# Substitutions in an antibody Fv against a RelE family toxin

The target is a RelE family toxin of a type II toxin-antitoxin system from Pseudomonadota.

Target sequence: MTMEIKFDITRPFEKDLKKLGSKEKERVVVAIDRYAATFDTTLDVSTQHVYRPHKINMPDGLDSSLYVLRVSSQIRVILTIEEDPLFDQKIITLFRVVKHDDMERTFNSIAESLYQQLRSRESDNG

Starting heavy chain (HC) and light chain (LC), each numbered sequentially: VH: QVQLVQSGAEVKKPGSSVKVSCKASGYTFDDPDVEWVRQAPGQGLEWMGIIYTDDGTTDYNQRFKGRVTITADESTSTAYMELSSLRSEDTAVYYCARPGGSNERYLELWGQGTLVTVSS VL: DIVMTQTPLSLSVTPGQPASISCRSSQSLLGFYNRIILHWYLQKPGQSPQLLIYEASNRASGVPDRFSGSGSGTDFTLKISRVEAEDVGVYYCMQTLKFPNTFGQGTKLEIK

Predicted complex (target, then binder):
């Protein structure tokens, strides 16, 4: 049937939302809803509003699941998109809401953290 | 008490353009987002697009892509909708509307409507 | 586009009797934080639409409590517990989950 969308909302994301005014917060929520709704009609992760600001080198040559959602000229959401085919789910993990001036630095920080997690798991297997 | 007051009825020829204004009356310093909806005679409601007044970006119903332009002038609290390359099927009442105070997802305040008639 | 389908398209009701209008969406209208992004409007003869219910079940300011909304997923209902003459007009459901925002085709309510 259709793939279920599940949101994983992180603590930092909720803290970021609390700092926004009411109109800005609702605009973020609306943008996330509109993006998630596209998965009922398309499997394309990248859209007019969801993109990668630059290429990320991940361990084992794997492509990053980290993306940026443009909410407005000033507001960005940093998220990951993963599939769980066992439960027919697409999982959207919401990491941060930032101003566009902070976006690239915050994106890189999250990307590095994810990279280090994967390296640590490879070391533990060795 | 805020009202949305639209410009008057217009009669246009096919191939021309129309620009409908929507002014927020009543005293306000805020600059609310504005959406446009049309209704052909005897027909239902059709959403045309939105302008976000915080940054001037827009989203349009793709049915009108290339023909509709929504703008706003914050200094006069007025939004505009321009529809180009008019056809007879564009004959409709055009409404501006805005979301309620803190919630953008439903249209709470509506203008009185502007009849645009396209005929040769 | 999310297609919104209303039933019935026309309804004739004896004053004082209840009325029920159904709206079905082509996909779930469940949004972030479990909000249901469906709204109801009434367009009285010769007037602009007016908001009745927002987010499936919340009455807009000034709307009488004889109006109520319910539903989830893809199936939604507007109920009028006791129809009055002022309730005459066309009722529309509207989704604002996904652009383009879309309306149902309308349900015309008349008094017998």
């Amino acid at each position: 049937m259709t793939m279920e969308i599940k949101f994983d909302i992180t603590r930092p994301f909720e803290k970021d939302l609390k700092k926004l005014g009411s109109k800005e917060k609702e605009r973020v929520v609306v943008a996330i809803d509109r993006y998630a709704a596209t998965f009922d009609t398309t499997l394309d992760v990248s859209t007019q509003h969801v993109y990668r600001p630059h290429k990320i080198n991940m361990p084992d040559g794997l492509d990053s699941s980290l993306y940026v959602l443009r909410v407005s000229s000033q507001i960005r959401v940093i998220l990951t998109i993963e599939e769980d085919p066992l439960f027919d789910q697409k999982i959207i993990t919401l990491f941060r809401v930032v101003k566009h001036d902070d976006m690239e630095r915050t994106f890189n920080s999250i990307a590095e953290s994810l990279y280090q997690q994967l390296r640590s798991r490879e070391s533990d297997n060795g | 008490q805020v009202q949305l007051v639209q410009s008057g009825a217009e009669v246009k020829k096919p191939g021309s353009s129309v620009k409908v204004s929507c002014k927020a009356s009543g005293y306000t310093f805020d600059d609310p987002d504005v959406e446009w909806v049309r209704q052909a005679p005897g027909q239902g409601l059709e959403w045309m697009g939105i302008i976000y007044t915080d940054d001037g970006t827009t989203d349009y119903n793709q049915r009108f892509k290339g023909r509709v332009t929504i703008t706003a002038d914050e200094s006069t609290s007025t939004a505009y909708m321009e529809l180009s390359s008019l056809r007879s099927e564009d004959t409709a009442v055009y409404y501006c509307a805005r979301p309620g105070g803190s919630n953008e997802r439903y249209l709470e305040l509506w203008g009185q409507g502007t009849l645009v008639t396209v005929s040769s | 586009d999310i297609v919104m389908t209303q039933t019935p398209l026309s309804l004739s009701v004896t004053p004082g009797q209840p009325a029920s209008i159904s709206c079905r969406s082509s996909q779930s209208l469940l949004g972030f934080y479990n909000r249901i992004i469906l709204h109801w409007y009434l367009q009285k003869p010769g007037q602009s639409p007016q908001l009745l219910i927002y987010e499936a079940s919340n009455r807009a300011s000034g709307v009488p409590d004889r109006f109520s909304g319910s539903g989830s997923g893809t199936d939604f209902t507007l109920k009028i517990s006791r129809v009055e003459a002022e309730d005459v007009g066309v009722y529309y459901c509207m989704q604002t989950l996904k652009f383009p925002n879309t309306f149902g085709q309308g349900t015309k309510l008349e008094i017998k």

Every structure and outcome here is a model's prediction, plausible but not verified by measurement.

1. We begin with LC p.Arg35Lys in CDR-L1, where the arginine just grazes target Val29. The modelled interface deteriorates, so the starting design remains the parent sequence. The lysine variant cannot be placed on the target reliably, which leaves us no contacts from which to explain the result.

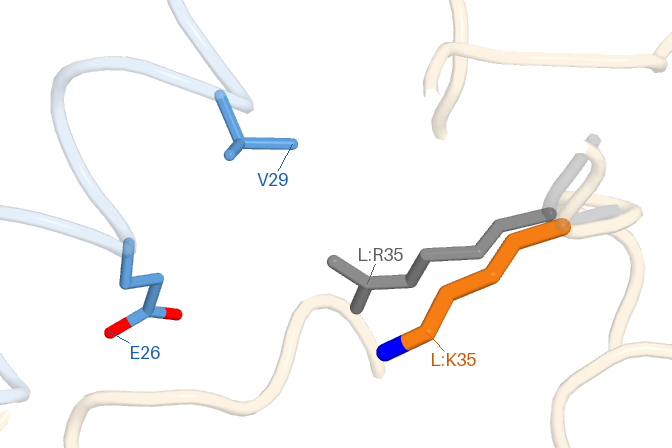
LC p.Arg35Lys, with the old side chain in gray, the new one in orange, and target Glu26 and Val29 in blue. Each close-up shows one of several predicted models, with close polar atoms joined by dashes; the text counts only contacts that most of the models share.

2. Next comes a pair in CDR-H1, HC p.Phe29Asp + p.Asp33Ile. HC Phe29 has no stable contact with the target, while HC Asp33 forms a salt bridge with target Lys23. The predicted effect is positive, and both substitutions enter the parent sequence. Neither new residue holds a target contact. Elsewhere, HC Thr57 gains a hydrogen bond to target Arg70, HC Glu104 settles against target Glu26 and Arg27, and LC Phe32 loses target Phe13. The benefit may come from neighbouring loops adjusting, but this variant cannot tell us which substitution is responsible.

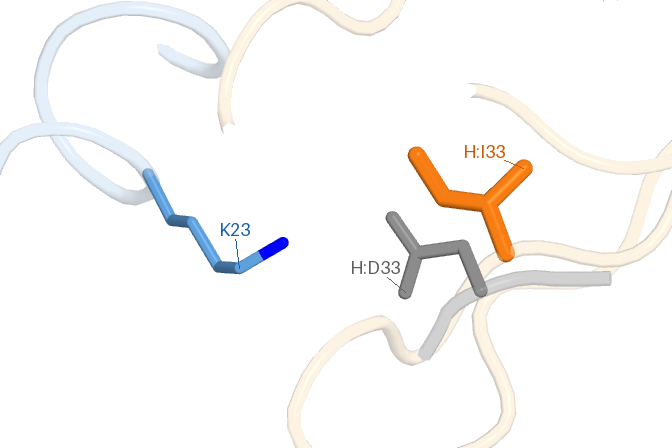
HC p.Asp33Ile beside target Lys23.

3. In CDR-H3, HC p.Glu108Gln neutralizes a glutamate that makes no lasting target contact. The variant is level with the parent sequence by the score and is set aside. Glutamine finds no partner either, so this charge probably matters little to the interface.

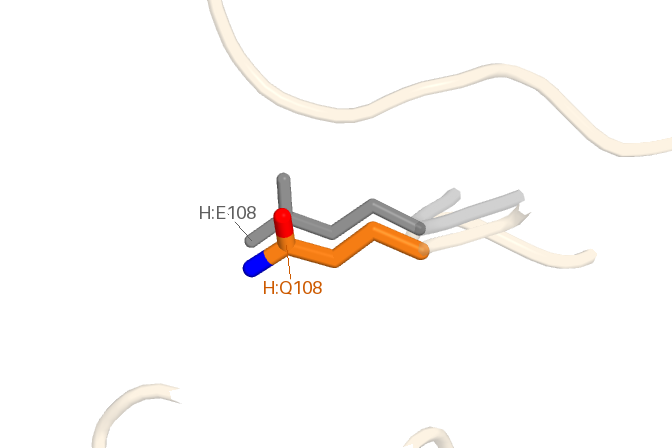
HC p.Glu108Gln, with no target residue near enough to draw.

4. Now consider LC p.Phe32Met in CDR-L1. The phenylalanine lies against target Phe7, Ile9, Val29 and Leu94, with a backbone hydrogen bond to target Asp33. The substitution is expected to enhance affinity, and we carry it forward. Methionine keeps those interactions and adds packing against target Ile32 and Asp33, while neighbouring LC Tyr33 gains a hydrogen bond to target Glu14. A flexible nonpolar chain may fit this hydrophobic patch of strand and helix residues better than a rigid ring does.

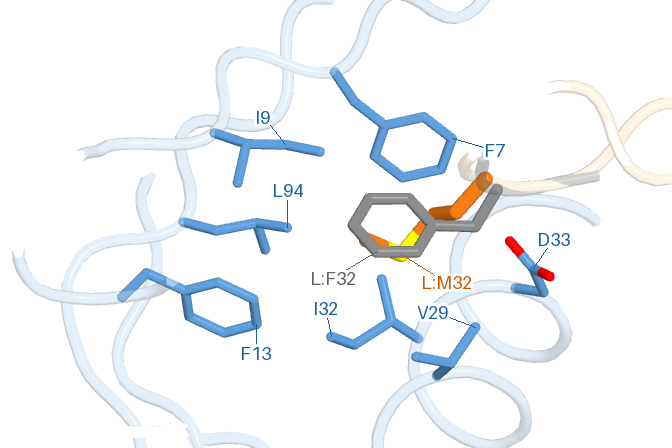
LC p.Phe32Met among target Phe7, Ile9, Phe13, Val29, Ile32, Asp33 and Leu94.

5. HC p.Asp29Phe restores the original CDR-H1 residue in place of an aspartate with no regular target partner. The predicted effect is neutral, and aspartate stays. Phenylalanine also fails to engage the target. Because this reversal makes little difference, the gain in variant 2 probably comes from HC p.Asp33Ile.

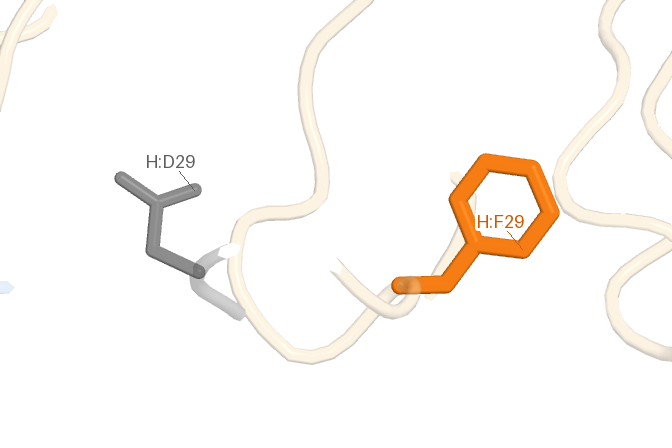
HC p.Asp29Phe, with the old binder laid onto the new pose and no target residue close enough to show.

6. With LC p.Met32Ala, we replace the side chain touching target Phe7, Ile9, Val29, Ile32, Asp33 and Leu94. This variant is inferior by the score, so methionine is retained. Alanine preserves the backbone hydrogen bond to target Asp33 but packs only against target Phe7. Lost hydrophobic contact is the likely cost, and a new hydrogen bond from LC Asn101 to target Arg34 apparently does not make up for it.

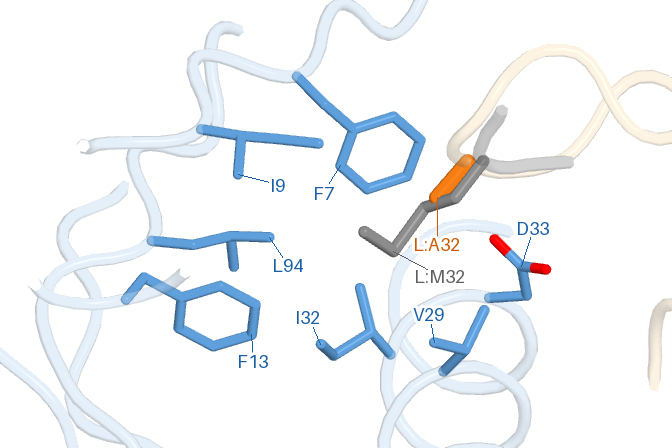
LC p.Met32Ala with target Phe7, Ile9, Phe13, Val29, Ile32, Asp33 and Leu94.

7. HC p.Arg105Leu changes a CDR-H3 arginine that forms salt bridges with target Glu26 and Asp33 and rests against target Val30 and Asp33. Predicted affinity is essentially unchanged, and the parent sequence stands. Leucine keeps only the contact with target Val30. Nearby, HC Ser102 gains target Lys23, and HC Glu104 loses target Val30. The salt bridges seem to bring little net benefit, perhaps because pairing charges means stripping some water from them.

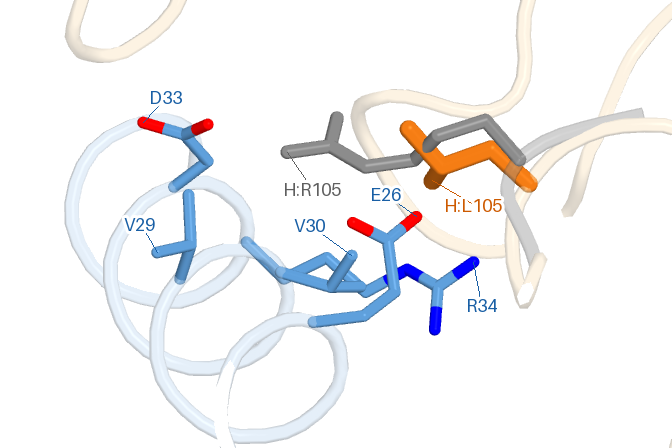
HC p.Arg105Leu facing target Glu26, Val29, Val30, Asp33 and Arg34.

8. Moving to CDR-L3, LC p.Phe99Tyr adds a hydroxyl to a ring that leans on target Arg34. The modelled interface holds steady, and the variant is not adopted. Tyrosine meets the same arginine, LC Asn101 gains a hydrogen bond to it, and HC Glu104 loses target Val30. The shared ring probably does the work at this position.

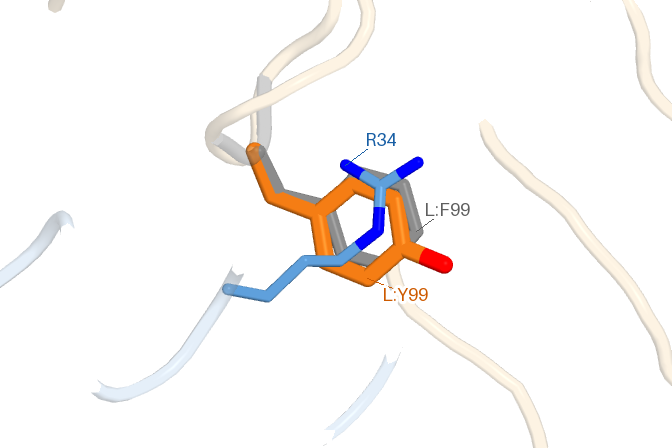
LC p.Phe99Tyr next to target Arg34.

9. In the same loop, LC p.Asn101Asp alters an asparagine that only brushes target Arg34. The modelled interface improves, and this becomes the parent sequence. Aspartate forms a salt bridge with that arginine, while HC Ser102 gains target Lys23 and LC Leu97 loses target Ala37. The likely advantage is a complementary charge, supplied with almost no change in size.

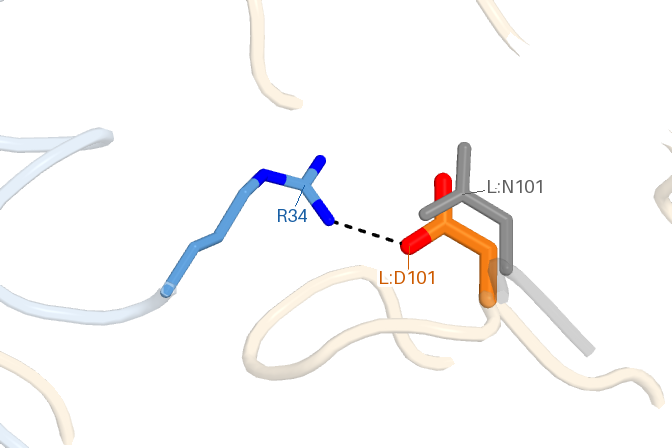
LC p.Asn101Asp alongside target Arg34.

10. HC p.Asp31Asn makes the opposite exchange in CDR-H1, at an aspartate in marginal contact with target Lys23. By the score the two designs are comparable, so the parent sequence is kept. Asparagine is just as peripheral. HC Asp30 picks up a salt bridge to target Lys23, and HC Glu104 loses target Val30. The neighbouring acid may compensate for the missing charge.

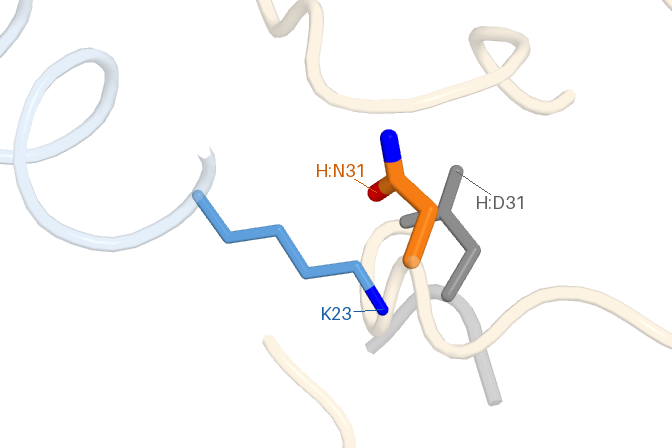
HC p.Asp31Asn near target Lys23.

11. Back in CDR-H3, we have HC p.Glu104Leu + p.Arg105Tyr. The glutamate lies along target Glu26, Arg27 and Val30, with a backbone hydrogen bond to Glu26. The arginine touches target Val30 and Asp33, forming a salt bridge with the latter. No appreciable change in affinity is expected, and neither substitution is kept. Leucine retains the backbone bond and contacts target Lys23, Glu26 and Arg27, while tyrosine touches target Val30 and hydrogen-bonds to target Asp33. Packing is lost between HC Asp55 and target Ser73, and between HC Ser102 and target Ser22 and Lys23. Gains and losses plausibly cancel.

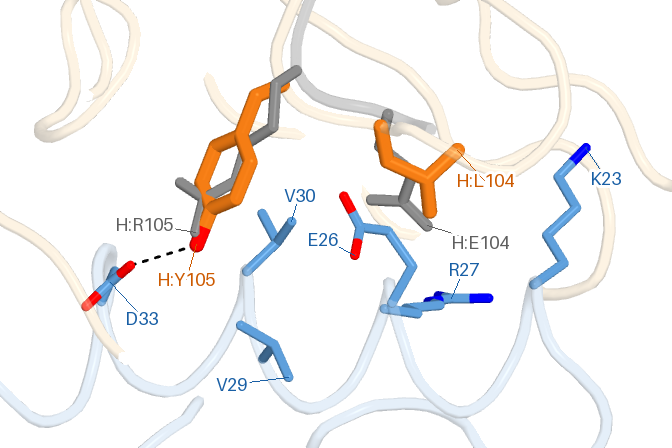
HC p.Glu104Leu + p.Arg105Tyr with target Lys23, Glu26, Arg27, Val29, Val30 and Asp33.

12. HC p.Arg105Leu + LC p.Leu97Ile involves both chains. Both original residues touch target Asp33, and the arginine adds its salt bridge and its contact with target Val30. The pair is expected to reduce affinity and is dropped. HC Leu105 holds only target Val30, while LC Ile97, in CDR-L3, contacts target Asp33 and Ala37. HC Ser102 loses target Ser22 and Lys23, and HC Glu104 loses target Val30. Since HC p.Arg105Leu alone is neutral in an earlier parent sequence, the cost may lie in the beta-branched isoleucine or in the combination.

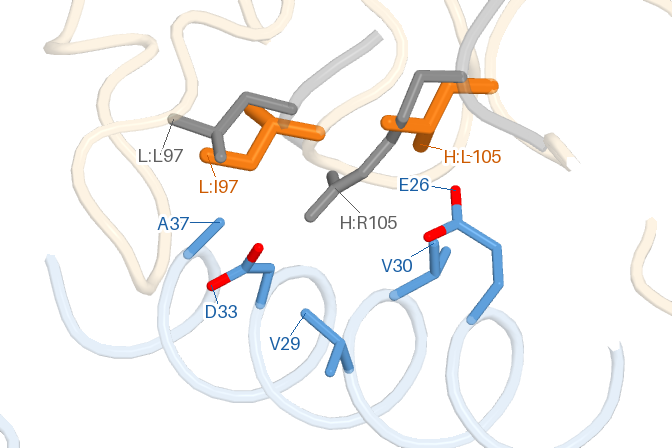
HC p.Arg105Leu + LC p.Leu97Ile with target Glu26, Val29, Val30, Asp33 and Ala37.

13. HC p.Asp29Pro + p.Pro32Thr relocates a proline within CDR-H1. In this parent sequence the aspartate skims target Lys23, and the proline has no persistent target contact. The predicted effect is negligible, and we leave the pair behind. Neither new residue engages the target, although HC Asp30 gains a backbone hydrogen bond to target Lys23. This stretch of the loop seems tolerant of change.

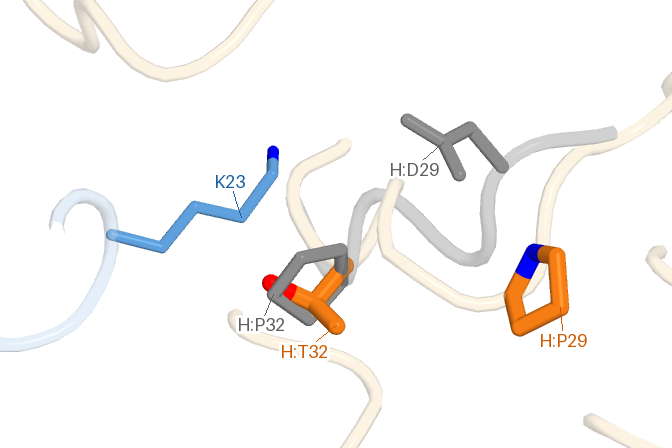
HC p.Asp29Pro + p.Pro32Thr near target Lys23.

14. HC p.Asp29Phe now appears in the background containing LC Asp101, where HC Asp29 lightly touches target Lys23. The variant is about equal by the score, so aspartate remains. Phenylalanine makes no stable contact, and HC Ser102 loses target Ser22 and Lys23. That loss passes without a clear penalty, suggesting that the serine's packing is a minor contribution.

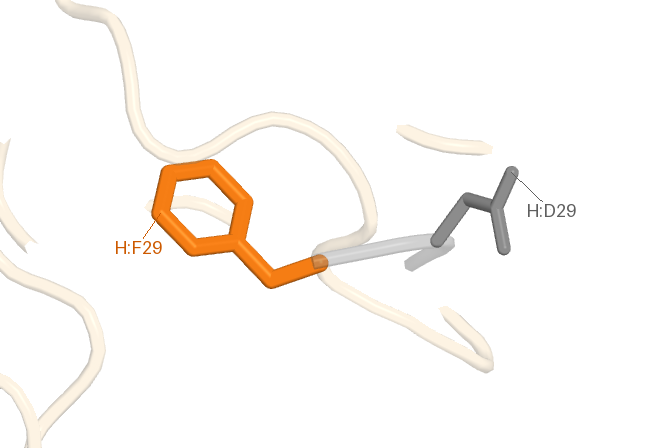
HC p.Asp29Phe, with the old binder superposed on the new pose and no target residue within drawing range.

15. In CDR-H2, HC p.Thr57Leu replaces a threonine that hydrogen-bonds to target Arg27 and Arg70. The modelled interface is neither better nor worse, and threonine is retained. Leucine makes only glancing contact with target Arg27, His49 and Val71, and HC Asp55 loses its packing against target Ser73. The threonine's hydrogen bonds appear dispensable, possibly because water can satisfy those arginines instead.

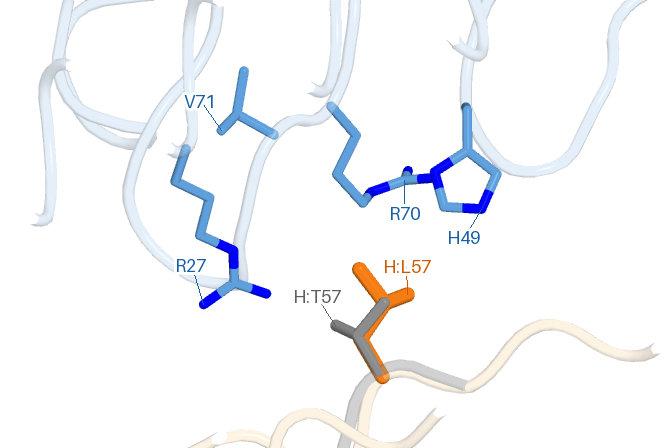
HC p.Thr57Leu among target Arg27, His49, Arg70 and Val71.

16. HC p.Arg105Asp + LC p.Thr96Asp puts an aspartate into each CDR3. The arginine contacts target Val30 and pairs with target Asp33, and the threonine makes a backbone hydrogen bond to target Arg34. The predicted effect is strongly negative, and the parent sequence stands. LC Asp96 keeps the backbone bond, but HC Asp105 sits against the like-charged target Glu26. HC Glu104 loses its backbone bond to that glutamate, and HC Ser102 loses target Ser22 and Lys23. Meanwhile, LC Arg35 gains a salt bridge to target Asp33, and LC Leu97 regains target Ala37. Repulsion at HC 105 is a plausible cause, given that leucine and tyrosine can be tolerated there, but neither substitution is tested alone.

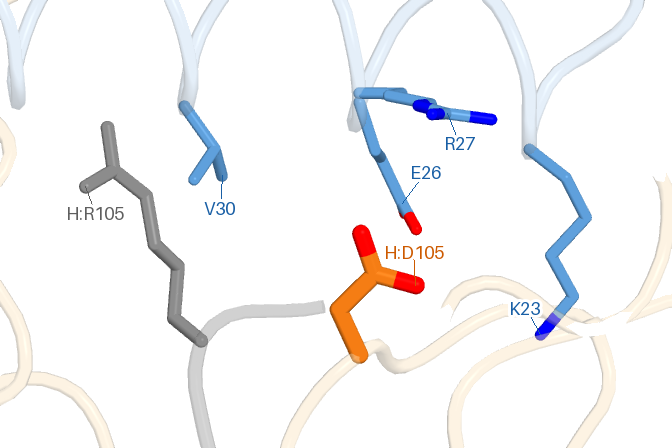
HC p.Arg105Asp with target Lys23, Glu26, Arg27 and Val30, the old binder overlaid on the new pose.

The best design overall is variant 9, which carries HC p.Phe29Asp + HC p.Asp33Ile + LC p.Phe32Met + LC p.Asn101Asp. It is far superior to the start by the score, and its interface is predicted with confidence.

Its sequence: VH: QVQLVQSGAEVKKPGSSVKVSCKASGYTDDDPIVEWVRQAPGQGLEWMGIIYTDDGTTDYNQRFKGRVTITADESTSTAYMELSSLRSEDTAVYYCARPGGSNERYLELWGQGTLVTVSS VL: DIVMTQTPLSLSVTPGQPASISCRSSQSLLGMYNRIILHWYLQKPGQSPQLLIYEASNRASGVPDRFSGSGSGTDFTLKISRVEAEDVGVYYCMQTLKFPDTFGQGTKLEIK

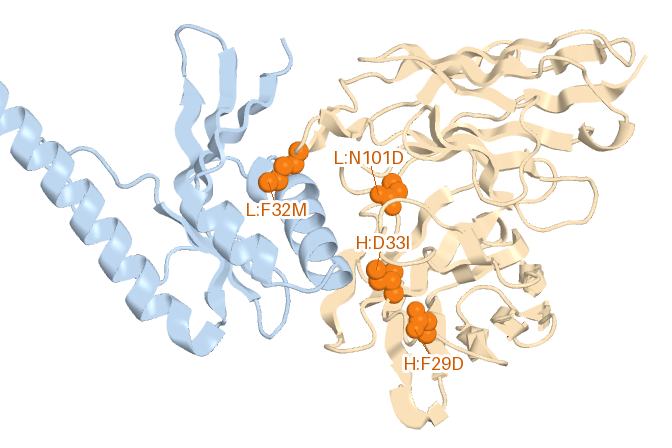
The final complex, with the target in pale blue, the binder in pale orange and the side chains that differ from the start as orange spheres.

So what does this target want from a binder? The predictions favor a long, flexible, nonpolar side chain at LC 32, covering target Phe7, Ile9, Phe13, Val29, Ile32 and Leu94, with methionine ahead of phenylalanine and alanine. They favor aspartate at LC 101 to pair with target Arg34, beside either phenylalanine or tyrosine at LC 99. At HC 33 they appear to prefer isoleucine to aspartate, even at the price of a salt bridge. The final model also surrounds target Arg27 with HC Tyr52, Asp54 and Asp55, though no variant tests those positions.

HC 29, 31, 32, 57, 104 and 108 accept the replacements tried, and HC 105 can do without its positive charge. The predictions argue against shrinking LC 32 to alanine and against exchanging LC Arg35 for lysine. They also disfavor combining HC Leu105 with LC Ile97 and, most strongly, placing aspartates at both LC 96 and HC 105, the latter facing the acidic side of the target helix.